User: What is the target, and where does this nanobody sit on it?

Target sequence: MSNFELAIHPGAEKEWSKLDGSIKRRFKEKLATERLINPRIAKDALRELPDCYKIKITTPQYRLIYHVNDQERILTILAVTTRDDVYDELRARLK

Starting nanobody: DVQLVESGGGLVQPGGSLRLSCAASGFTISDYVMGWFRQAPGKEREFIGAINPSGSVIYYEVSEKGRFTISRDNSKNTLYLQMNSLRPEDTAVYYCAAKYISKGLEVTEYWGQGTLVTVSS

A model of the two together, with the target as the first chain:
């Protein structure tokens, strides 16, 4: 079984580009060590969006939201935000 | 030429210990997340754990708690897996892997060819 590939939605790319390098590194390490291998972490599943999960950091507070496509084996970064009320925007990015 | 070579596998009795090594050549592991996987005959490859570039953060799959320890020595360009209290269920080919996520979010991934561990009386 191969690991997942990583993709990023254009809207999330803009958000990602604004992050400090240390924050990018923390997210990249979490992705590489855990989520690109085992992306479906039940405790981090988004309740209202199927196949979507979060990675949180708390100092500073950021959330990285991603979607999992098991057939293509692609993990797509949908958003990087400090807000937790972005479900409508996330639904639009999934289309 | 990039290469990862596992060594240290062999036949061991239940309850025994083995230390696997994964030596890298053609690249420097210091910037890579390194991981161990295993595959038993007829089964899917199973993740064991991974260690960040500095060695300060180690992730283990929940089922591997307490028996296996991952470490790295960047000065020797080598990753290690210490396996204790081995059981017949641990019989598998063990693989190391290196993963790097670029500035542009591209994933680079290298795999070793594996080393066989057999746990049997």
């Amino acid at each position: 079984m191969s690991n997942f590939e990583l993709a990023i939605h254009p809207g999330a790319e803009k958000e990602w580009s604004k992050l400090d390098g240390s924050i990018k590194r923390r997210f990249k390490e979490k992705l590489a060590t855990e989520r690109l291998i085992n992306p479906r972490i039940a405790k981090d599943a988004l309740r209202e969006l199927p196949d979507c999960y979060k990675i949180k950091i708390t100092t500073p507070q950021y959330r990285l939201i991603y979607h999992v496509n098991d057939q293509e084996r692609i993990l797509t970064i949908l958003a990087v935000t400090t807000r937790d009320d972005v479900y409508d925007e996330l639904r639009a990015r999934l289309k | 030429d990039v290469q990862l070579v596992e060594s240290g596998g062999g036949l061991v009795q239940p309850g025994g210990s083995l230390r696997l090594s994964c030596a890298a050549s053609g690249f420097t592991i210091s910037d890579y997340v390194m991981g161990w996987f295993r595959q038993a005959p007829g089964k899917e490859r199973e993740f064991i754990g991974a260690i960040n570039p500095s060695g300060s953060v180690i992730y283990y799959e929940v089922s591997e708690k307490g028996r296996f320890t991952i470490s790295r020595d960047n000065s020797k360009n080598t990753l290690y897996l210490q396996m204790n209290s081995l059981r017949p269920e641990d019989t598998a080919v063990y693989y190391c892997a290196a993963k790097y996520i670029s500035k542009g979010l591209e994933v680079t991934e290298y795999w070793g060819q594996g080393t066989l561990v057999t746990v049997s009386s």

Reply: The target is RelE, the toxin of an addiction module from Pseudomonadota. The site is largely helical, including target W16, K28, E29, A32, T33 and I37, with L6 and I8 on a neighbouring strand and N3 in a loop. Every structure and binding outcome here is computed rather than measured. Numbering runs sequentially along each chain and follows no antibody scheme.

User: What does I101L/S102D do to the nanobody?

Reply: Both positions lie in CDR3. Binder I101 rests against target L6, K28 and A32, with a backbone hydrogen bond to K28, while binder S102 only grazes that lysine. The predicted effect is negative, so the start remains the running best. The mutant has no reliable placement on the target. Leucine's different branching may fit less well, but the aspartate could also be responsible.

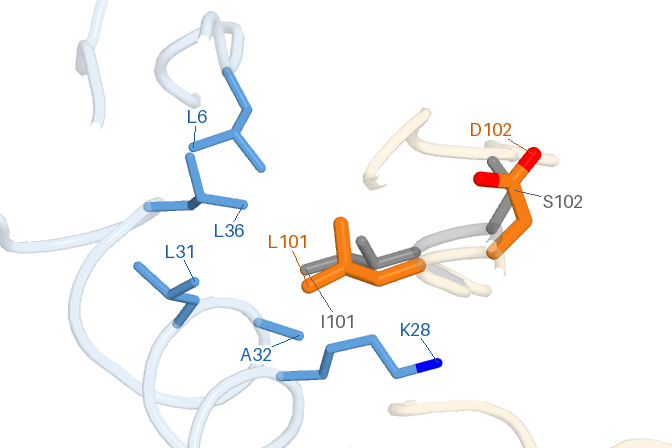
I101L/S102D is shown near target L6, K28 and A32, with old side chains gray, new ones orange and target residues blue. Throughout, dashed lines are the polar contacts of just the one model drawn; the description keeps to bonds found in a majority of the models.

User: What about S102Y/K103D?

Reply: Binder S102 and K103, in CDR3, each brush target K28. Here the predicted effect is positive, and both substitutions carry forward. Binder Y102 stays peripheral, but D103 forms a salt bridge with target K28, lies against K24 and makes a backbone hydrogen bond to W16. Binder V107 also gains contact with target L6, while binder L105 loses target K28. Swapping a positive charge for a negative one beside target lysines is the likely benefit, although neither substitution is tested alone.

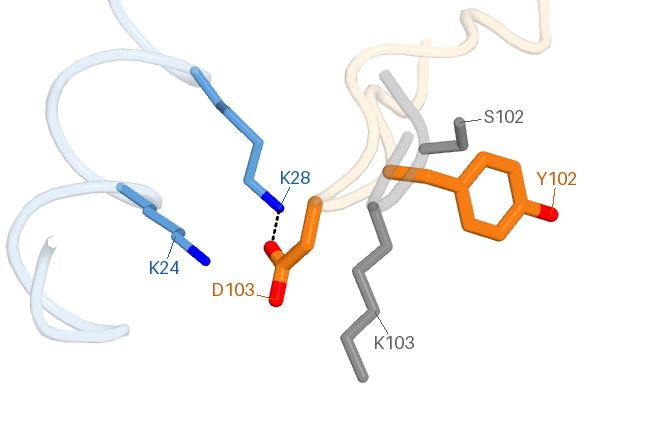
S102Y/K103D is shown with target K24 and K28.

User: And Y102T/L105F/E109D?

Reply: In CDR3, binder L105 sits on a hydrophobic patch of target L6, I8 and W16. Binder Y102 and E109 skim target K28 and N3, respectively. The predicted effect is strongly negative, and no dependable pose emerges. Phenylalanine may be too bulky for the patch, though the other substitutions could contribute.

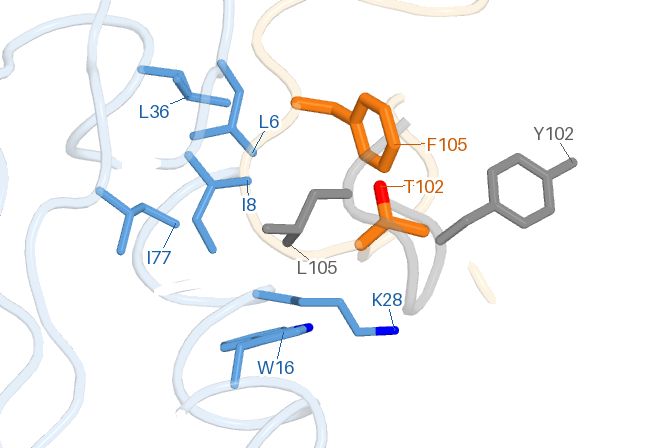
Y102T/L105F is overlaid on the earlier pose, near target L6, I8, W16 and K28.

User: How does N52L/D103N fare?

Reply: Binder N52, in CDR2, touches and hydrogen-bonds to target E29, while binder D103 engages target W16, K24 and K28. This pair has a large negative predicted effect, and its placement is uncertain. Leucine's side chain cannot hydrogen-bond and asparagine cannot form a salt bridge, so either loss could matter.

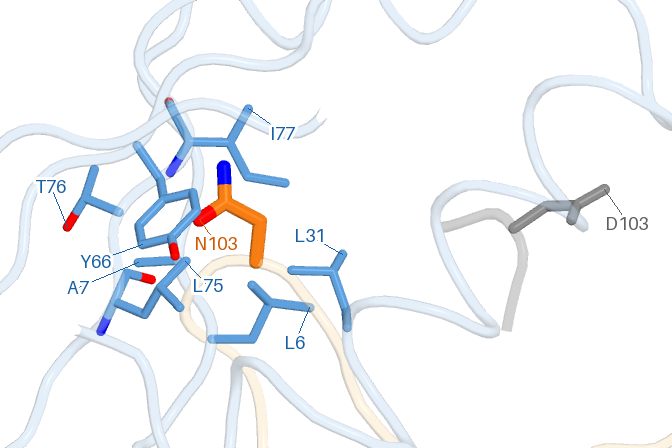
D103N is overlaid on the earlier pose, with target L6, L31, Y66 and I77 drawn.

User: What happens with V33Y/V107D?

Reply: Binder V33, in CDR1, lies against target A32 and T33, and binder V107, in CDR3, meets target L6. The predicted effect is negative by a wide margin, with no trustworthy pose. Tyrosine might crowd the helix, or aspartate might put a charge against a nonpolar surface.

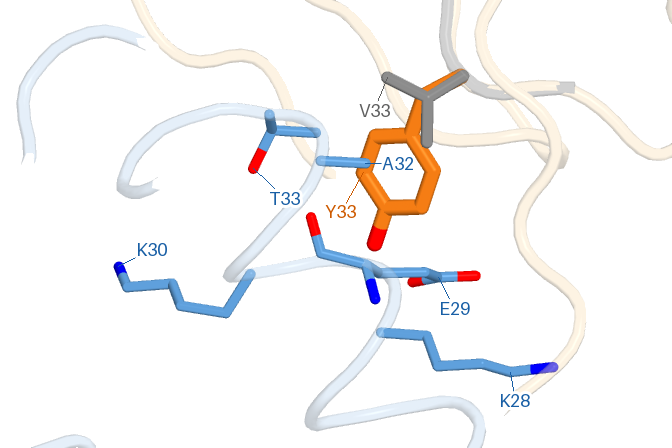
V33Y is overlaid on the earlier pose, near target E29, A32 and T33.

User: What about A50L alone?

Reply: Binder A50, in CDR2, contacts target T33. The substitution has a strongly negative predicted effect. The mutant cannot be placed with confidence, but a reasonable inference is that the helix approaches closely here, leaving room for a methyl group and little more.

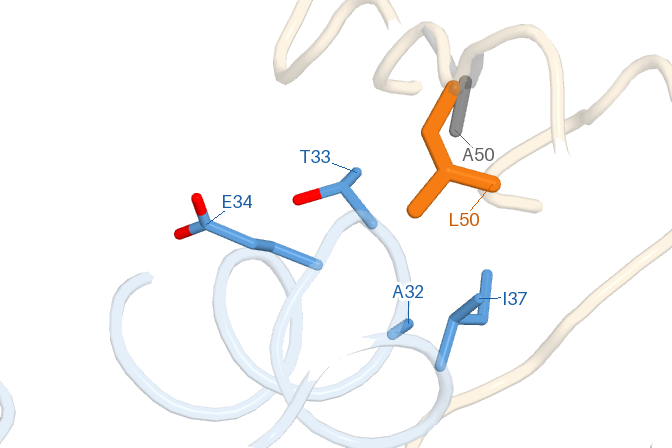
A50L is overlaid on the earlier pose, near target T33, E34 and I37.

User: And V57D?

Reply: Binder V57, in CDR2, has no consistent contact with the target. The predicted effect is strongly positive, making S102Y/K103D plus V57D the running best. The new aspartate forms a salt bridge with target K30. Since this is the only substitution, it earns the credit, probably because an idle position now supplies a complementary charge.

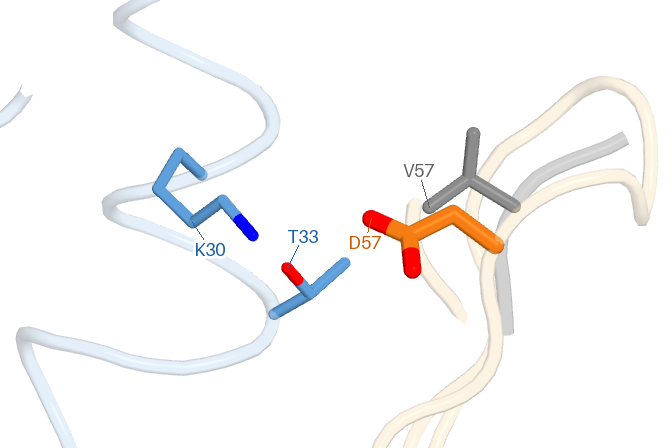
V57D is shown with target K30 and T33.

User: What does D57P do at that position?

Reply: It replaces the binder aspartate paired with target K30. A large negative predicted effect follows, without a reliable pose, so binder D57 stays. Proline removes the charge and may also distort CDR2, because it restricts the backbone and lacks an amide hydrogen.

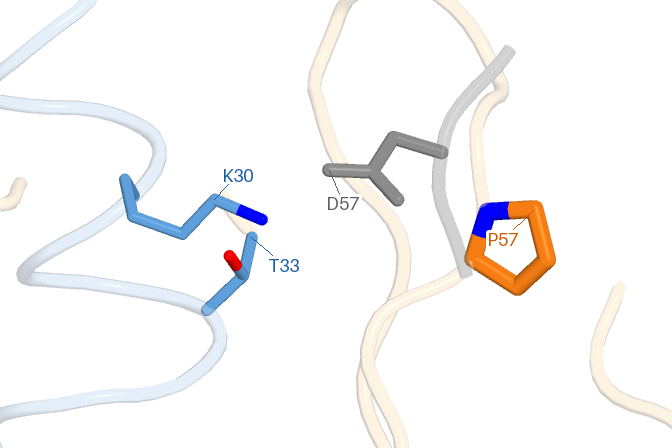
D57P is overlaid on the earlier pose, near target K30 and T33.

User: How about Y102N/E109Y?

Reply: Binder Y102 grazes target K28, and in the running best, binder E109 hydrogen-bonds to target N3. For this mutant the predicted effect is negative. Binder N102 remains marginal, and Y109 leans on target N3 without the hydrogen bond. Binder L105 gains contact with target I77. Losing the polar interaction may cost more than the added packing returns, though position 102 could play a part.

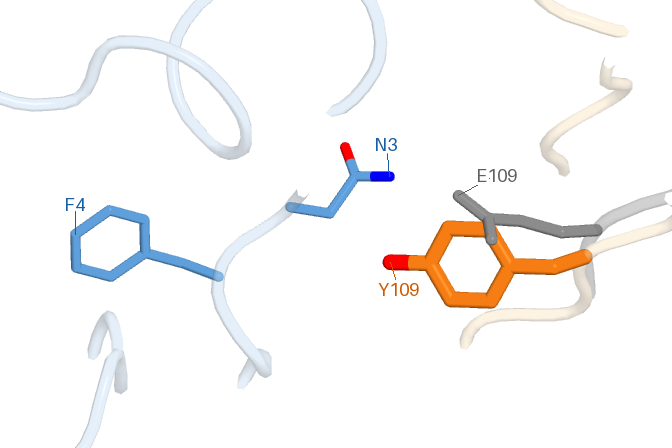
E109Y is shown with target N3 and F4.

User: What comes of D103T/E109N?

Reply: Binder D103 pairs with target K28 and also meets W16 and K24, while binder E109 bonds to target N3. The predicted effect is heavily negative, and the binding arrangement is unresolved. Both substitutions remove negative charge from CDR3, which plausibly suits this lysine-bearing face poorly, but their shares cannot be separated.

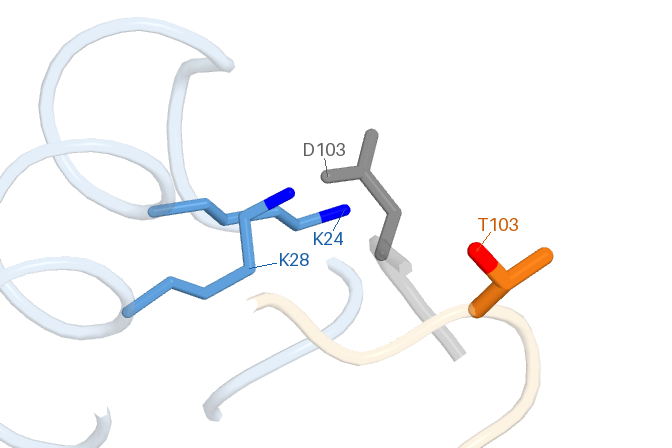
D103T is overlaid on the earlier pose, near target K24 and K28.

User: And N52H/L105V?

Reply: Binder N52 hydrogen-bonds to target E29, and binder L105 covers target L6, I8 and W16. Together the substitutions give a strongly negative predicted effect and no convincing placement. Histidine may not reproduce asparagine's bonding geometry, and the shorter valine may fail to reach across the patch.

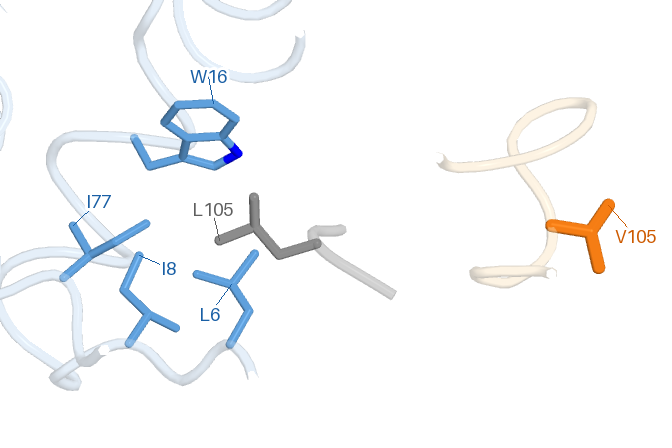
L105V is overlaid on the earlier pose, near target L6, I8, W16 and I77.

User: What about I29F/I58V/Y102S?

Reply: Binder I29 in CDR1 and I58 in CDR2 make no lasting target contact, and binder Y102 only brushes target K28. The predicted effect is positive, and all three substitutions join the running best. Binder F29 and V58 still lack steady contacts, and the restored S102 just skims target K28. The contacts do not explain this gain.

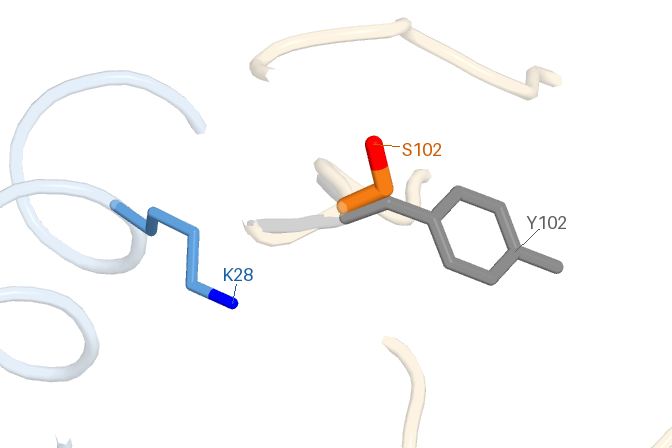
Y102S is shown with target K28.

User: How does L105G/E109Y compare?

Reply: Binder L105 rests on target L6, I8 and W16, and binder E109 bonds to target N3. Against the running best, the predicted effect is strongly negative, with no settled pose. Glycine removes the side chain entirely, probably leaving the hydrophobic patch uncovered. E109Y may add to the cost, as it also appears in an earlier unfavorable mutant.

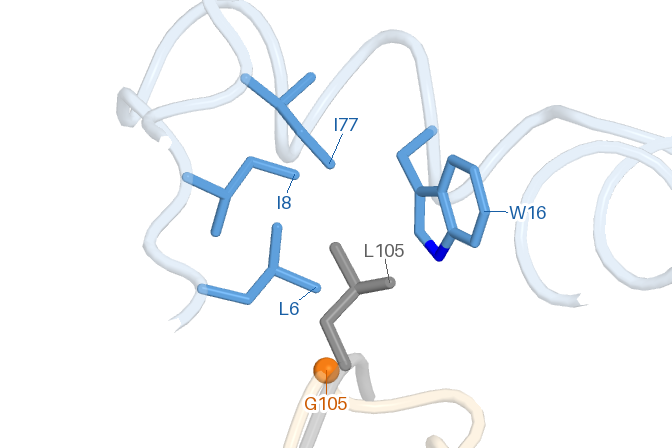
L105G is shown with target L6, I8, W16 and I77.

User: What does K99R/L105I do?

Reply: Binder K99, in CDR3, hydrogen-bonds to target N3 and touches A32, while binder L105 occupies the same hydrophobic patch. The predicted effect is roughly neutral, so the running best is unchanged. Binder R99 keeps lysine's contacts, adds a hydrogen bond to the backbone of target A32 and reaches L36. Binder I105 keeps the patch and adds target I77, but binder D103 loses its contact with target K24. These conservative substitutions seem to preserve the necessary chemistry, and extra contacts need not improve predicted binding.

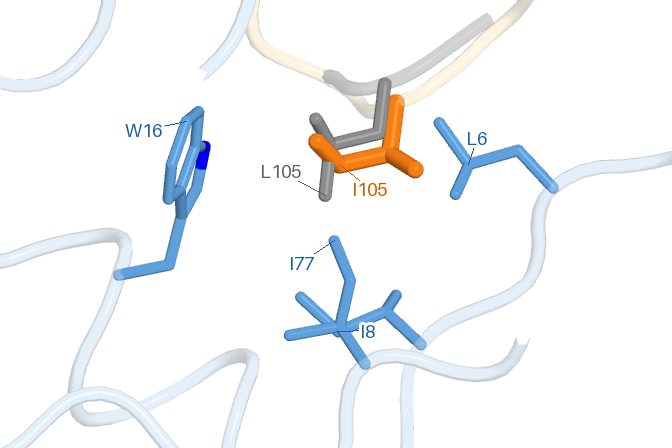
L105I is shown with target L6, I8, W16 and I77.

User: And A50R?

Reply: Binder A50 sits against target T33. The predicted effect is large and negative. Arginine still touches that threonine and hydrogen-bonds to its backbone, but binder Y59 loses contact with target E34, and binder E61 loses its hydrogen bond to target N38. As with leucine here, bulk is the likely problem: accommodating it seems to disrupt neighbouring interactions.

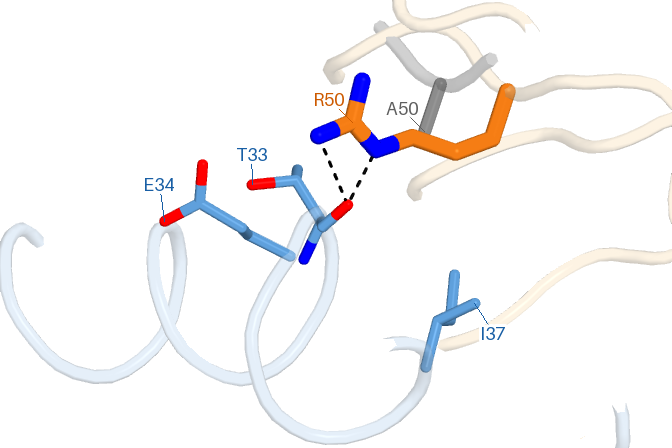
A50R is shown with target T33, E34 and I37.

User: What happens with K99V/I101P?

Reply: Binder K99 meets target N3 and A32. Binder I101 nestles among target L6, K28, L31 and A32, with a backbone hydrogen bond to K28. The mutant's predicted effect is strongly negative, and its pose is uncertain. Valine lacks lysine's reach and polar tip, while proline could disturb the loop's shape and backbone bonding. Either might be enough.

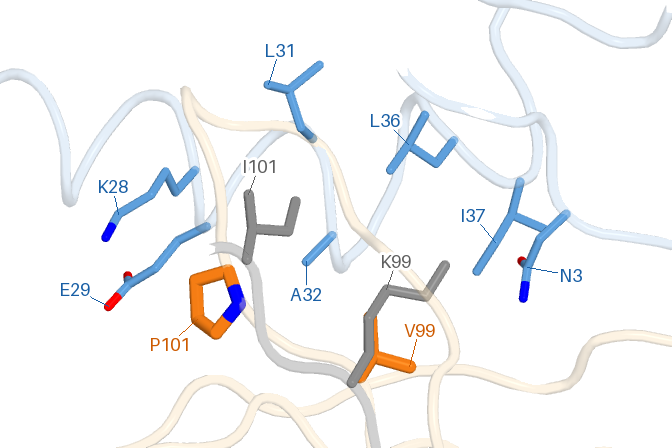
K99V/I101P is overlaid on the earlier pose, near target N3, K28, L31 and A32.

User: How about I101V?

Reply: This trims a carbon from the binder isoleucine that contacts target L6, K28, L31 and A32. Its predicted effect is negative, so isoleucine stays. Valine retains contact with target K28 and A32 but loses L6, L31 and the backbone hydrogen bond, although binder L105 picks up target I77. The smaller side chain probably underfills the space between helix and strand.

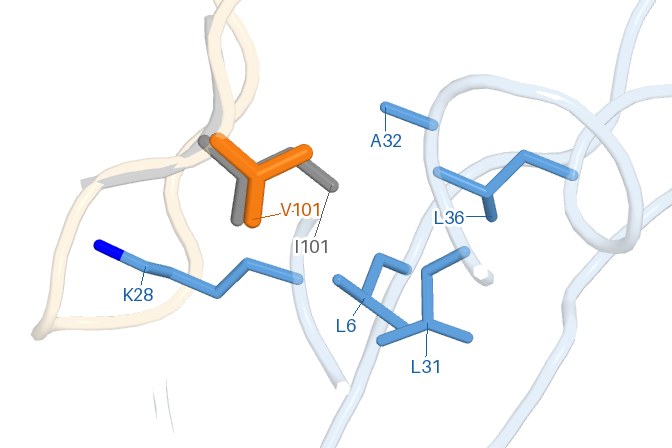
I101V is shown with target L6, K28, L31 and A32.

User: Which design is best overall?

Reply: It is the starting nanobody with I29F/V57D/I58V/K103D, position 102 having returned to serine. Its predicted binding is far better than the start's, and its interface is modelled with confidence.

Final sequence: DVQLVESGGGLVQPGGSLRLSCAASGFTFSDYVMGWFRQAPGKEREFIGAINPSGSDVYYEVSEKGRFTISRDNSKNTLYLQMNSLRPEDTAVYYCAAKYISDGLEVTEYWGQGTLVTVSS

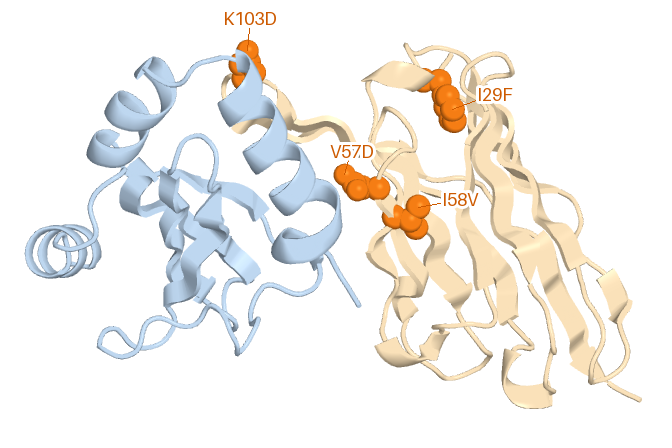
The whole final complex shows the target in pale blue and the binder in pale orange, with side chains that differ from the start as orange spheres.

User: What does this target want from a binder?

Reply: The predictions favor a closely fitted aliphatic core in CDR3: binder I101 against target L6, K28, L31 and A32, binder L105 over target L6, I8 and W16, and binder V107 beside target L6. Around it, they favor acids facing lysines, with binder D57 near target K30 and binder D103 near target K28. V57D has the cleanest evidence, although its salt bridge is not among the final model's steady contacts.

They also favor keeping hydrogen-bonding side chains: binder N52 for target E29, and binder K99 and E109 for target N3. K99R/L105I is tolerated as a pair. Compact binder V33 and A50 lie against the helix at target T33, while binder F47, Y59 and E61 meet target I37, E34 and N38, respectively.

The predictions argue most directly against bulk at binder position 50, proline at 57 and a shorter side chain at 101. Combined mutants also caution against removing CDR3's acids, replacing binder N52, or moving far from leucine's size at 105.